A surface that mixes exposed nonpolar side chains with charges and open backbone poses a chemical problem: a binder has to cover the greasy parts while replacing the water it strips from the polar ones. Here that surface, made mostly of strands and loops, belongs to a type II toxin-antitoxin PemK/MazF family toxin from a Verrucomicrobiota bacterium, and the binder is a nanobody. All structures and binding effects described here are inferred by computation, not observed.

Target sequence, possibly one domain of the protein: MRLELFSSVREGDQPNLVCLQNSKLTALPTVLVCPLKESMAMTPLRVRFSLGGKDWVVACDLLRPIHRQGLRPMGYLDEKTSVEIVQTFLRILPGPFAEAGLRPGFRYERRGR

Starting nanobody: QVQLVESGGGLVQAGGSLRLSCAASGFTFDDYYTHWYRQAPGKEREWVAAIHRISGDTHYADSVKGRFTISRDNAKNTVYLQMNSLKPEDTAVYYCNVNEVTRDNQLLSYWGQGTQVTVSA

Backbone model:
């Protein structure tokens, strides 16, 4: 699974958005995106990674809808980073979805009941 | 060696139609977008449309949506831009471009030489 990168700027070769929307939801006029930039304050809901030889940060906590119209597709992020971004985003959701977003190795078992 | 070759440009009257082609060769991968850009004299290059080789997903700039259609024929490794209801402001050199993010997170970009489109009033 690889997340799609977009640019909301009409020129340049660098993305500024990561799309977290299910790719099968093609009829919607908006897409859910998180901002992506070279410098941003780190929090537990943000992911740092390397792209094009530079360090980048995705802010999963700044998820918002944006109109699909005019976005330039800039390719797809690598699978490892894409999974990390989704896992980090899932920590925002309530109940069992937040637990699915925890780092690998975490398991919840109901024992002694 | 990667090559992109545009064709199909020419002179047409306003309201007319043209179909541009972008033939690709030398690629060893298939998971990429092909884009069309255009550049009018004295202006910055403007993004026009994109299509994904595998999924067929399409994207358009607002200025051409509803008038231009991007399509692909993967058997011929060719991408097309059908341009209808042409206006004088569509006059430009049209370029095809392939962008890729590699598995080691490099940003690659390949360009053709361009084809001239002139729309007379």
């Amino acid at each position: 699974m690889r997340l799609e990168l977009f640019s909301s700027v009409r020129e340049g070769d660098q993305p500024n958005l990561v799309c977290l929307q299910n790719s099968k939801l093609t009829a919607l006029p908006t897409v859910l995106v998180c901002p992506l930039k070279e410098s941003m304050a780190m929090t537990p809901l943000r992911v740092r990674f390397s792209l094009g030889g530079k360090d980048w940060v995705v802010a999963c906590d700044l998820l918002r809808p944006i109109h699909r119209q005019g976005l330039r597709p800039m390719g797809y992020l690598d699978e490892k980073t894409s999974v990390e971004i989704v896992q980090t985003f899932l920590r925002i959701l309530p109940g069992p979805f937040a637990e699915a977003g925890l780092r690998p190795g975490f398991r919840y078992e109901r024992r002694g009941r | 060696q990667v090559q992109l070759v545009e064709s199909g440009g020419g002179l047409v009257q306003a309201g007319g139609s043209l179909r541009l082609s972008c033939a690709a060769s030398g690629f060893t991968f298939d998971d990429y977008y092909t884009h069309w850009y255009r550049q009018a004299p004295g202006k910055e290059r403007e993004w026009v449309a994109a299509i994904h080789r595998i999924s067929g997903d399409t994207h358009y700039a607002d200025s051409v949506k509803g008038r231009f259609t991007i399509s692909r024929d993967n058997a011929k490794n060719t991408v097309y831009l059908q341009m209808n209801s042409l206006k004088p402001e569509d006059t430009a050199v049209y370029y095809c471009n392939v962008n890729e993010v590699t598995r080691d997170n490099q940003l690659l970009s390949y360009w053709g030489q361009g084809t001239q489109v002139t729309v007379s009033a």

Residues are numbered sequentially along each chain, not by an antibody scheme. Every edit is made to the nanobody, and each trial is compared with the template, the best design up to that point.

Trial 1. Binder L107, in CDR3, rests against target L51 and G52. What does L107→I do?

Prediction: The modelled interface deteriorates, and no reliable binding pose emerges. Isoleucine is just as nonpolar but branches closer to the backbone, a shape that may fit poorly in this version of the loop.

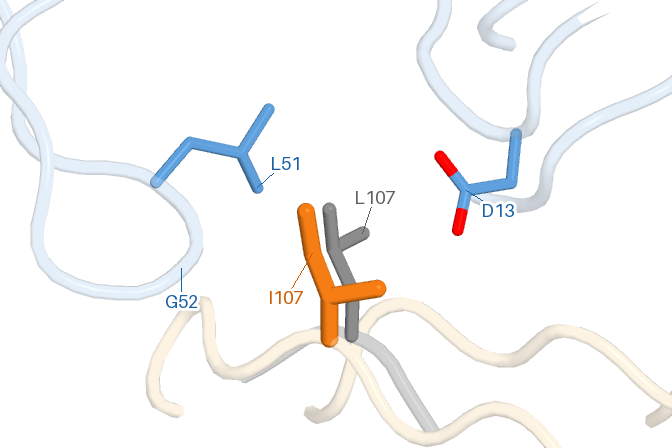
L107→I near target D13, L51 and G52, with the old side chain gray, the new one orange and target residues blue. Only one of the repeated predictions is pictured each time, with dashes for its possible hydrogen bonds; the text counts only contacts that most of the models share.

Trial 2. In CDR3, V101 lies against target L51 and Y76, and its backbone hydrogen-bonds to target R2. How does V101→Q fare?

Prediction: The predicted loss is large, with no dependable placement on the target. A longer, polar side chain probably suits this nonpolar spot less well than compact valine.

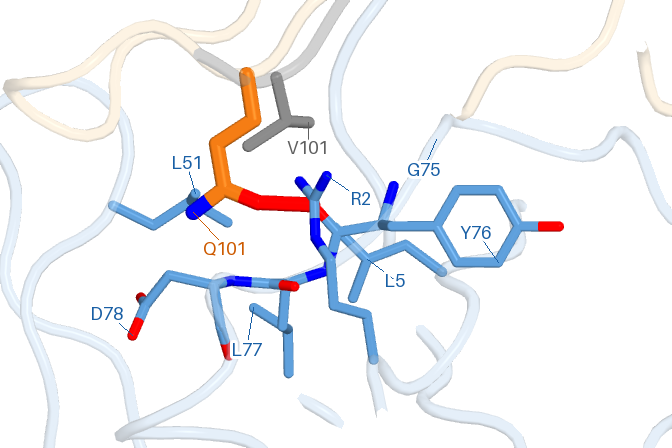
V101→Q among target R2, L5, L51 and Y76.

Trial 3. CDR2 residues A50 and H59 both touch target P73. What follows from A50→L/H59→L?

Prediction: The interface deteriorates sharply, and the model cannot settle on a pose. The leucines may crowd the proline, although either edit could be responsible.

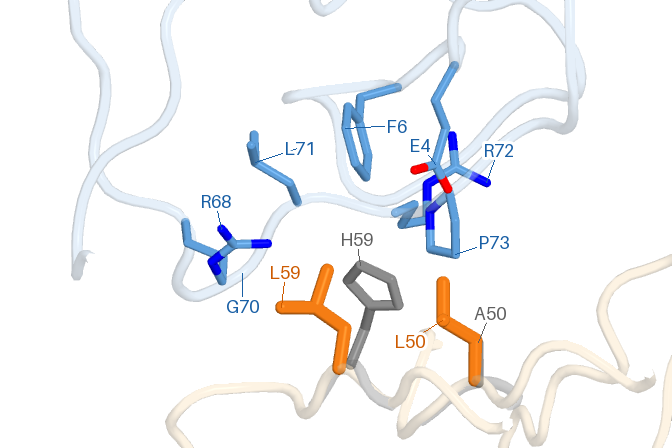
A50→L/H59→L laid onto the template's pose, near target F6, R72 and P73.

Trial 4. H52, also in CDR2, leans on target Y76. What is the effect of H52→L?

Prediction: This is a predicted loss, leaving the docking uncertain. A flat, partly polar ring may meet the tyrosine better than a branched hydrocarbon does.

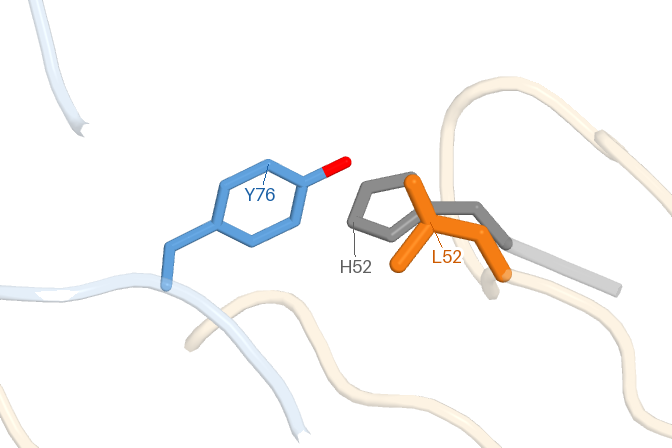
H52→L beside target Y76.

Trial 5. In CDR3, N99 grazes target M74, and L107 touches target L51 and G52. Binder N105 contacts target L51 and hydrogen-bonds to target D78 and the backbones of S50 and G52. What happens with N99→H/N105→T/L107→P?

Prediction: A large predicted loss results, with no credible pose. Threonine may not reach asparagine's partners, and proline may distort the loop, but the edits cannot be judged separately.

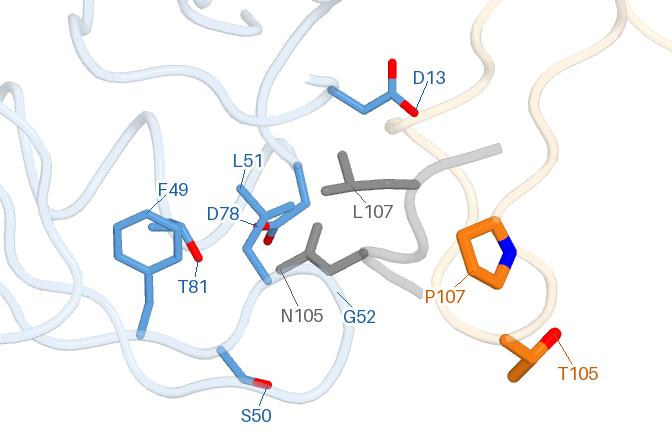
N105→T/L107→P laid onto the template's pose, near target S50, L51, G52 and D78.

Trial 6. CDR3 residue E100 has no lasting target contact, while N105 bonds to target S50, G52 and D78. How does E100→L/N105→R compare?

Prediction: The modelled interface improves, and both edits enter the template. R105 keeps the backbone bonds to target S50 and G52, forms a salt bridge with D78, hydrogen-bonds to T81 and lies along F49, S50 and L51. L100 makes no steady contact. Arginine's reach and charge offer a likely explanation, though this trial does not isolate it.

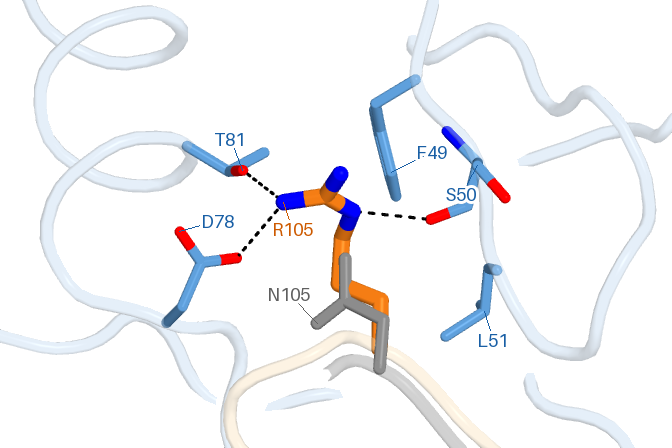
N105→R with target F49, S50, L51, D78 and T81.

Trial 7. In this template, CDR1 residue Y33 hydrogen-bonds to target E4 and Y76 and covers P73 and G75. Binder V101 only brushes target R2, L5, L51, M74 and Y76. What comes of Y33→S/V101→M?

Prediction: The model shows a large loss and no trustworthy pose. Serine may leave the proline uncovered, methionine may be too long for its space, or both.

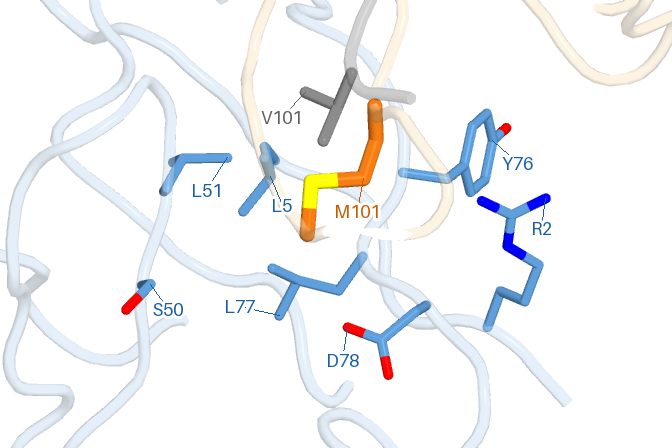
V101→M among target R2, L5, L51 and Y76.

Trial 8. Next to Y33 and its contacts with target E4, P73, G75 and Y76, CDR1 residue H35 touches target P73 and hydrogen-bonds to its backbone. D57 in CDR2 has no steady partner. What does Y33→M/H35→N/D57→N do?

Prediction: The modelled interface deteriorates. M33 retains only target P73, and neither asparagine holds a contact. Binder H52 picks up target Y76, but binder D31, Y37 and W47 lose their links to target R2, R72 and G70, respectively. Weaker anchoring around P73 may loosen the whole face.

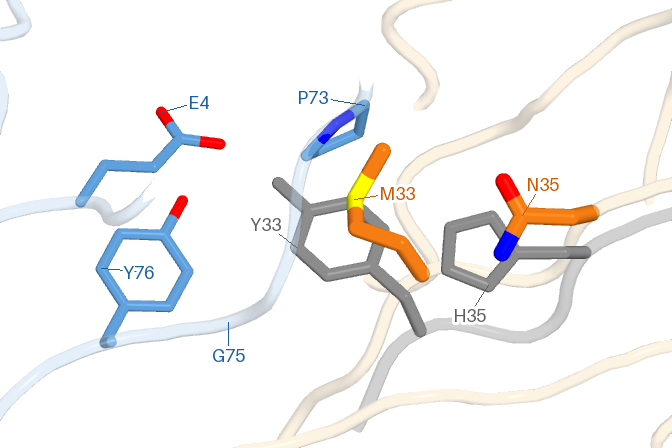
Y33→M/H35→N near target E4, P73, G75 and Y76.

Trial 9. Binder H35 holds the backbone of target P73, and binder N99 skims target D13 and M74. How does H35→V/N99→Y fare?

Prediction: The predicted loss is large, and the nanobody finds no well-defined position. Valine cannot make histidine's side-chain hydrogen bond, and tyrosine adds bulk, so either could be the cause.

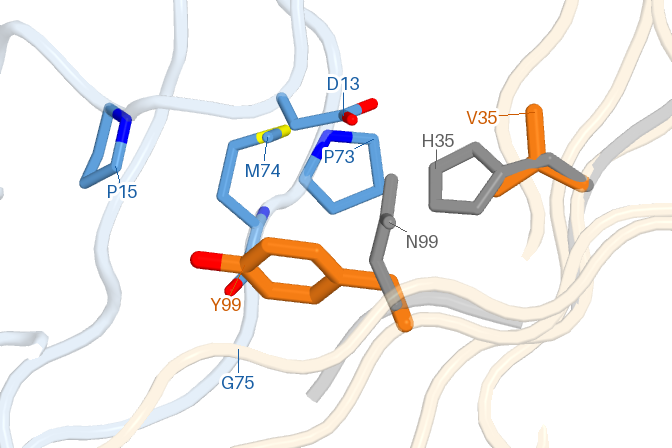
H35→V/N99→Y laid onto the template's pose, near target D13, P73 and M74.

Trial 10. Binder Y33 bonds to target E4 and Y76 and lies over P73 and G75. What is the effect of Y33→L alone?

Prediction: It brings a predicted gain and is carried forward. L33 sits against target P73 and M74. Binder H52 takes over the hydrogen bond to target E4 and touches Y76, while binder W47 reaches target P73. The binder's D31 salt bridge to target R2 and its L107 contact with target P15 disappear. Tyrosine's hydroxyl seems dispensable when the proline stays covered and a neighbour serves E4.

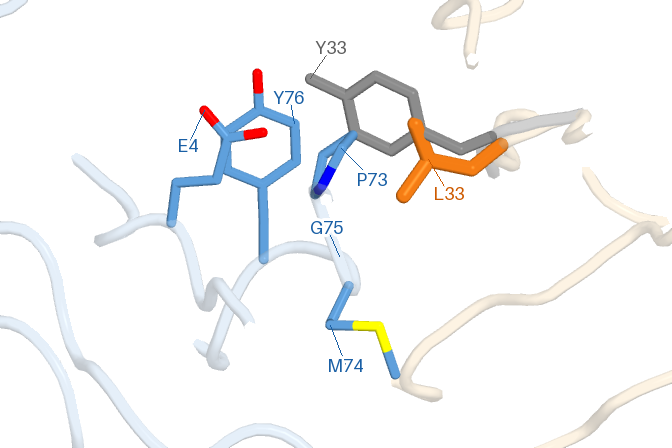
Y33→L with target E4, P73, M74 and Y76.

Trial 11. Binder R105 pairs with target D78, hydrogen-bonds to S50, G52 and T81, and rests along L51. What follows from R105→I?

Prediction: The modelled interface deteriorates greatly, leaving no convincing pose. Isoleucine can supply neither the salt bridge nor the side-chain hydrogen bonds, and nonpolar contact apparently cannot replace them.

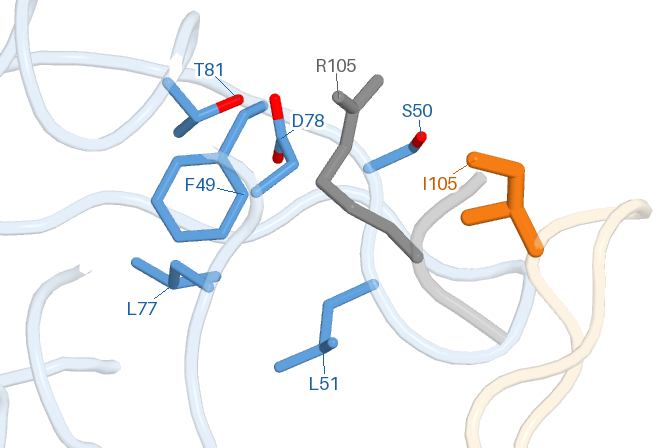
R105→I laid onto the template's pose, near target S50, L51, D78 and T81.

Trial 12. Binder L33 touches target P73 and M74, and binder V101 touches target L51 and G75. What happens with L33→K/V101→A?

Prediction: A large predicted loss follows, with the binding mode unresolved. Lysine brings a charge to a nonpolar patch and alanine may leave a gap, but their shares are unknown.

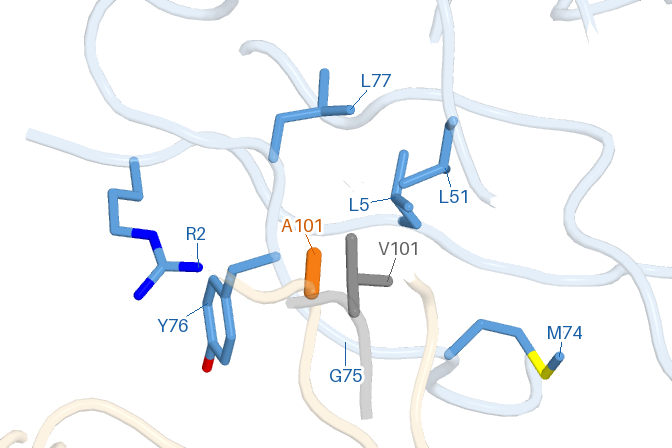
V101→A among target L5, L51, G75 and Y76.

Trial 13. Binder L33 meets target P73 and M74, L100 has no steady partner, and L107 meets target L51 and G52. How does L33→Y/L100→A/L107→I compare?

Prediction: The modelled interface improves, and all three edits join the template. Y33 again bonds to target E4 and covers P73 and G75. I107 adds target D13 and Q14 to L51 and G52, while A100 stays out of contact. Binder D31 regains its salt bridge to target R2, binder R103 touches R2, and binder V101 trades target G75 for L5. Binder H52 releases target E4.

Isoleucine at 107 is a predicted loss in trial 1, and leucine beats tyrosine at 33 in trial 10, so these preferences seem to depend on context. A100 might let CDR3 settle differently, but no single edit can take the credit.

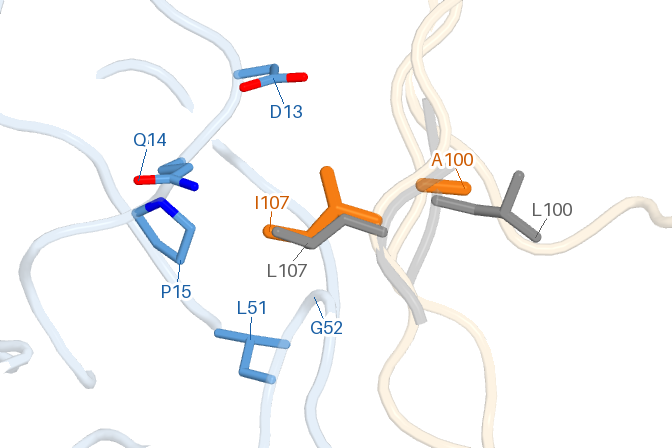
L100→A/L107→I with target D13, Q14, P15, L51 and G52.

Trial 14. Binder R105 still engages target S50, L51, G52, D78 and T81. What does R105→N, a return to the starting residue, do?

Prediction: The result is a predicted loss. N105 hydrogen-bonds to target S50, G52 and D78 and touches L51, but lacks the salt bridge and the bond to T81. Binder V101 shifts from target L5 to Y76, and binder R103 leaves target R2. This single edit supports arginine's contribution in trial 6, probably through charge and length.

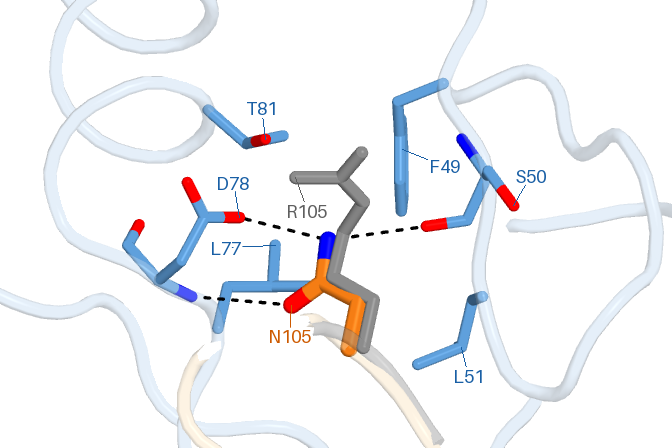
R105→N with target S50, L51, D78 and T81.

Trial 15. CDR3 residue R103 touches target R2, placing like charges close together. What comes of R103→L?

Prediction: The modelled interface is essentially unchanged, and the template keeps R103. L103 only grazes target R2 and D78. Relief from repulsion may offset lost contact, or the position may simply matter little.

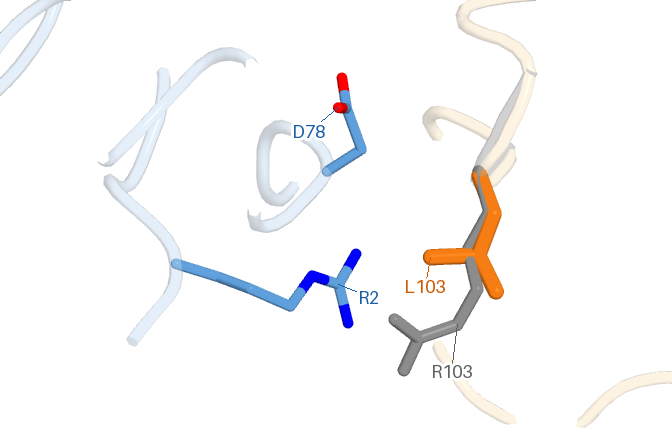
R103→L near target R2 and D78.

Trial 16. Binder Y33 contacts target E4, P73 and G75, binder A50 touches target P73, and binder I107 spans target D13, Q14, L51 and G52. How does Y33→I/A50→Q/I107→V fare?

Prediction: The interface deteriorates severely in the model, which yields no secure pose. Glutamine may crowd P73, isoleucine cannot bond to E4 as tyrosine does, and valine covers less surface. Their effects cannot be separated.

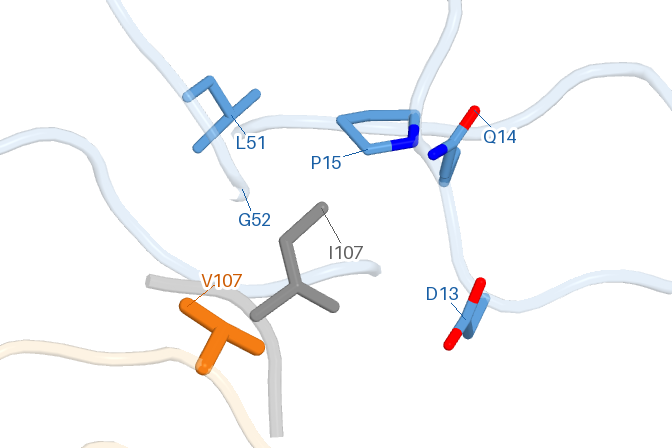
I107→V laid onto the template's pose, near target D13, Q14, L51 and G52.

Trial 17. S55 in CDR2 has no lasting contact, binder R103 abuts target R2, and binder R105 engages target S50, L51, G52, D78 and T81. What is the effect of S55→I/R103→K/R105→G?

Prediction: The combination gives a predicted loss. G105 keeps only the backbone bond to target G52, and K103 has no steady partner. Binder I55 and Y33 gain contact with target Y76, but binder V101 loses target L5, and binder D57 nears the like charge of target E4. Removing the side chain at 105 is a plausible cause, consistent with trials 11 and 14.

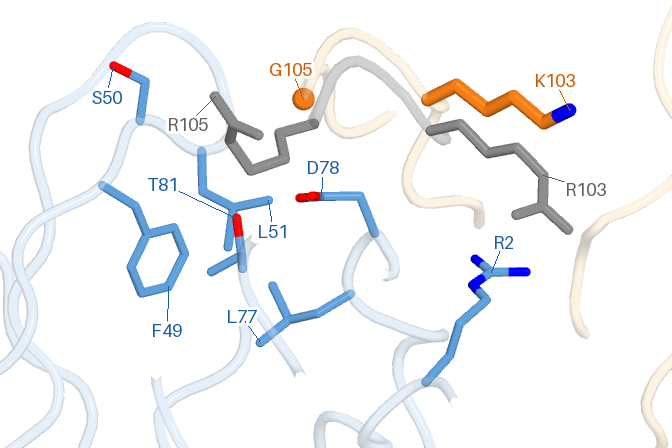
R103→K/R105→G near target R2, S50, L51, D78 and T81.

The best design overall comes from trial 13. It differs from the start by E100→A/N105→R/L107→I and shows a large predicted gain, with a confidently modelled interface.

Final nanobody: QVQLVESGGGLVQAGGSLRLSCAASGFTFDDYYTHWYRQAPGKEREWVAAIHRISGDTHYADSVKGRFTISRDNAKNTVYLQMNSLKPEDTAVYYCNVNAVTRDRQILSYWGQGTQVTVSA

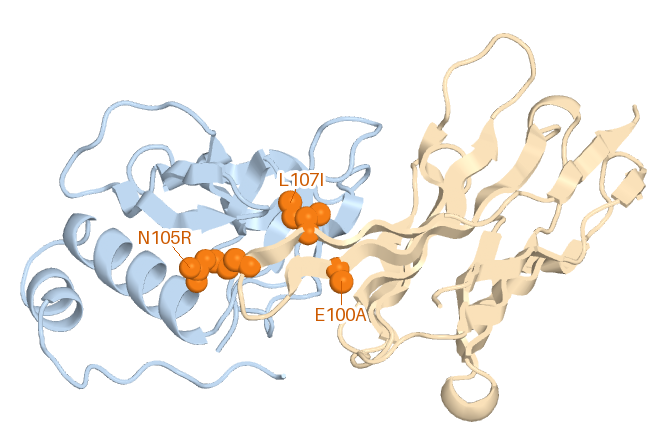
The whole final complex, with the target pale blue, the binder pale orange and side chains that differ from the start as orange spheres.

The predictions favor a binder that holds two neighbouring patches. Around target L51, the clearest preference is a long, positive side chain at binder 105, where arginine reaches target D78 and T81 while the backbone bonds to G52. Compact, nonpolar valine suits binder 101. Leucine or isoleucine serves at 107, depending on context. Alanine at 100 belongs to the best combination without a steady contact, and 103 tolerates leucine.

Around target P73, the predictions favor tyrosine or leucine at binder 33, with a hydrogen bond to target E4 from Y33 or H52. They also favor keeping H35 for the proline's backbone, small A50, and the rings of H52 and H59, although among these only H52 is tested alone. Framework residues Y37 and W47 against target R72, and the salt bridges from binder D31 and E46 to target R2 and R10, complete the modelled interface but are never edited.

The edits to avoid, on these predictions, are shorter, uncharged residues at 105, glutamine at 101 and leucine at 52. Added bulk at 50 or 99 and replacement of H35 appear only in losing combinations, so they call for caution on less direct evidence.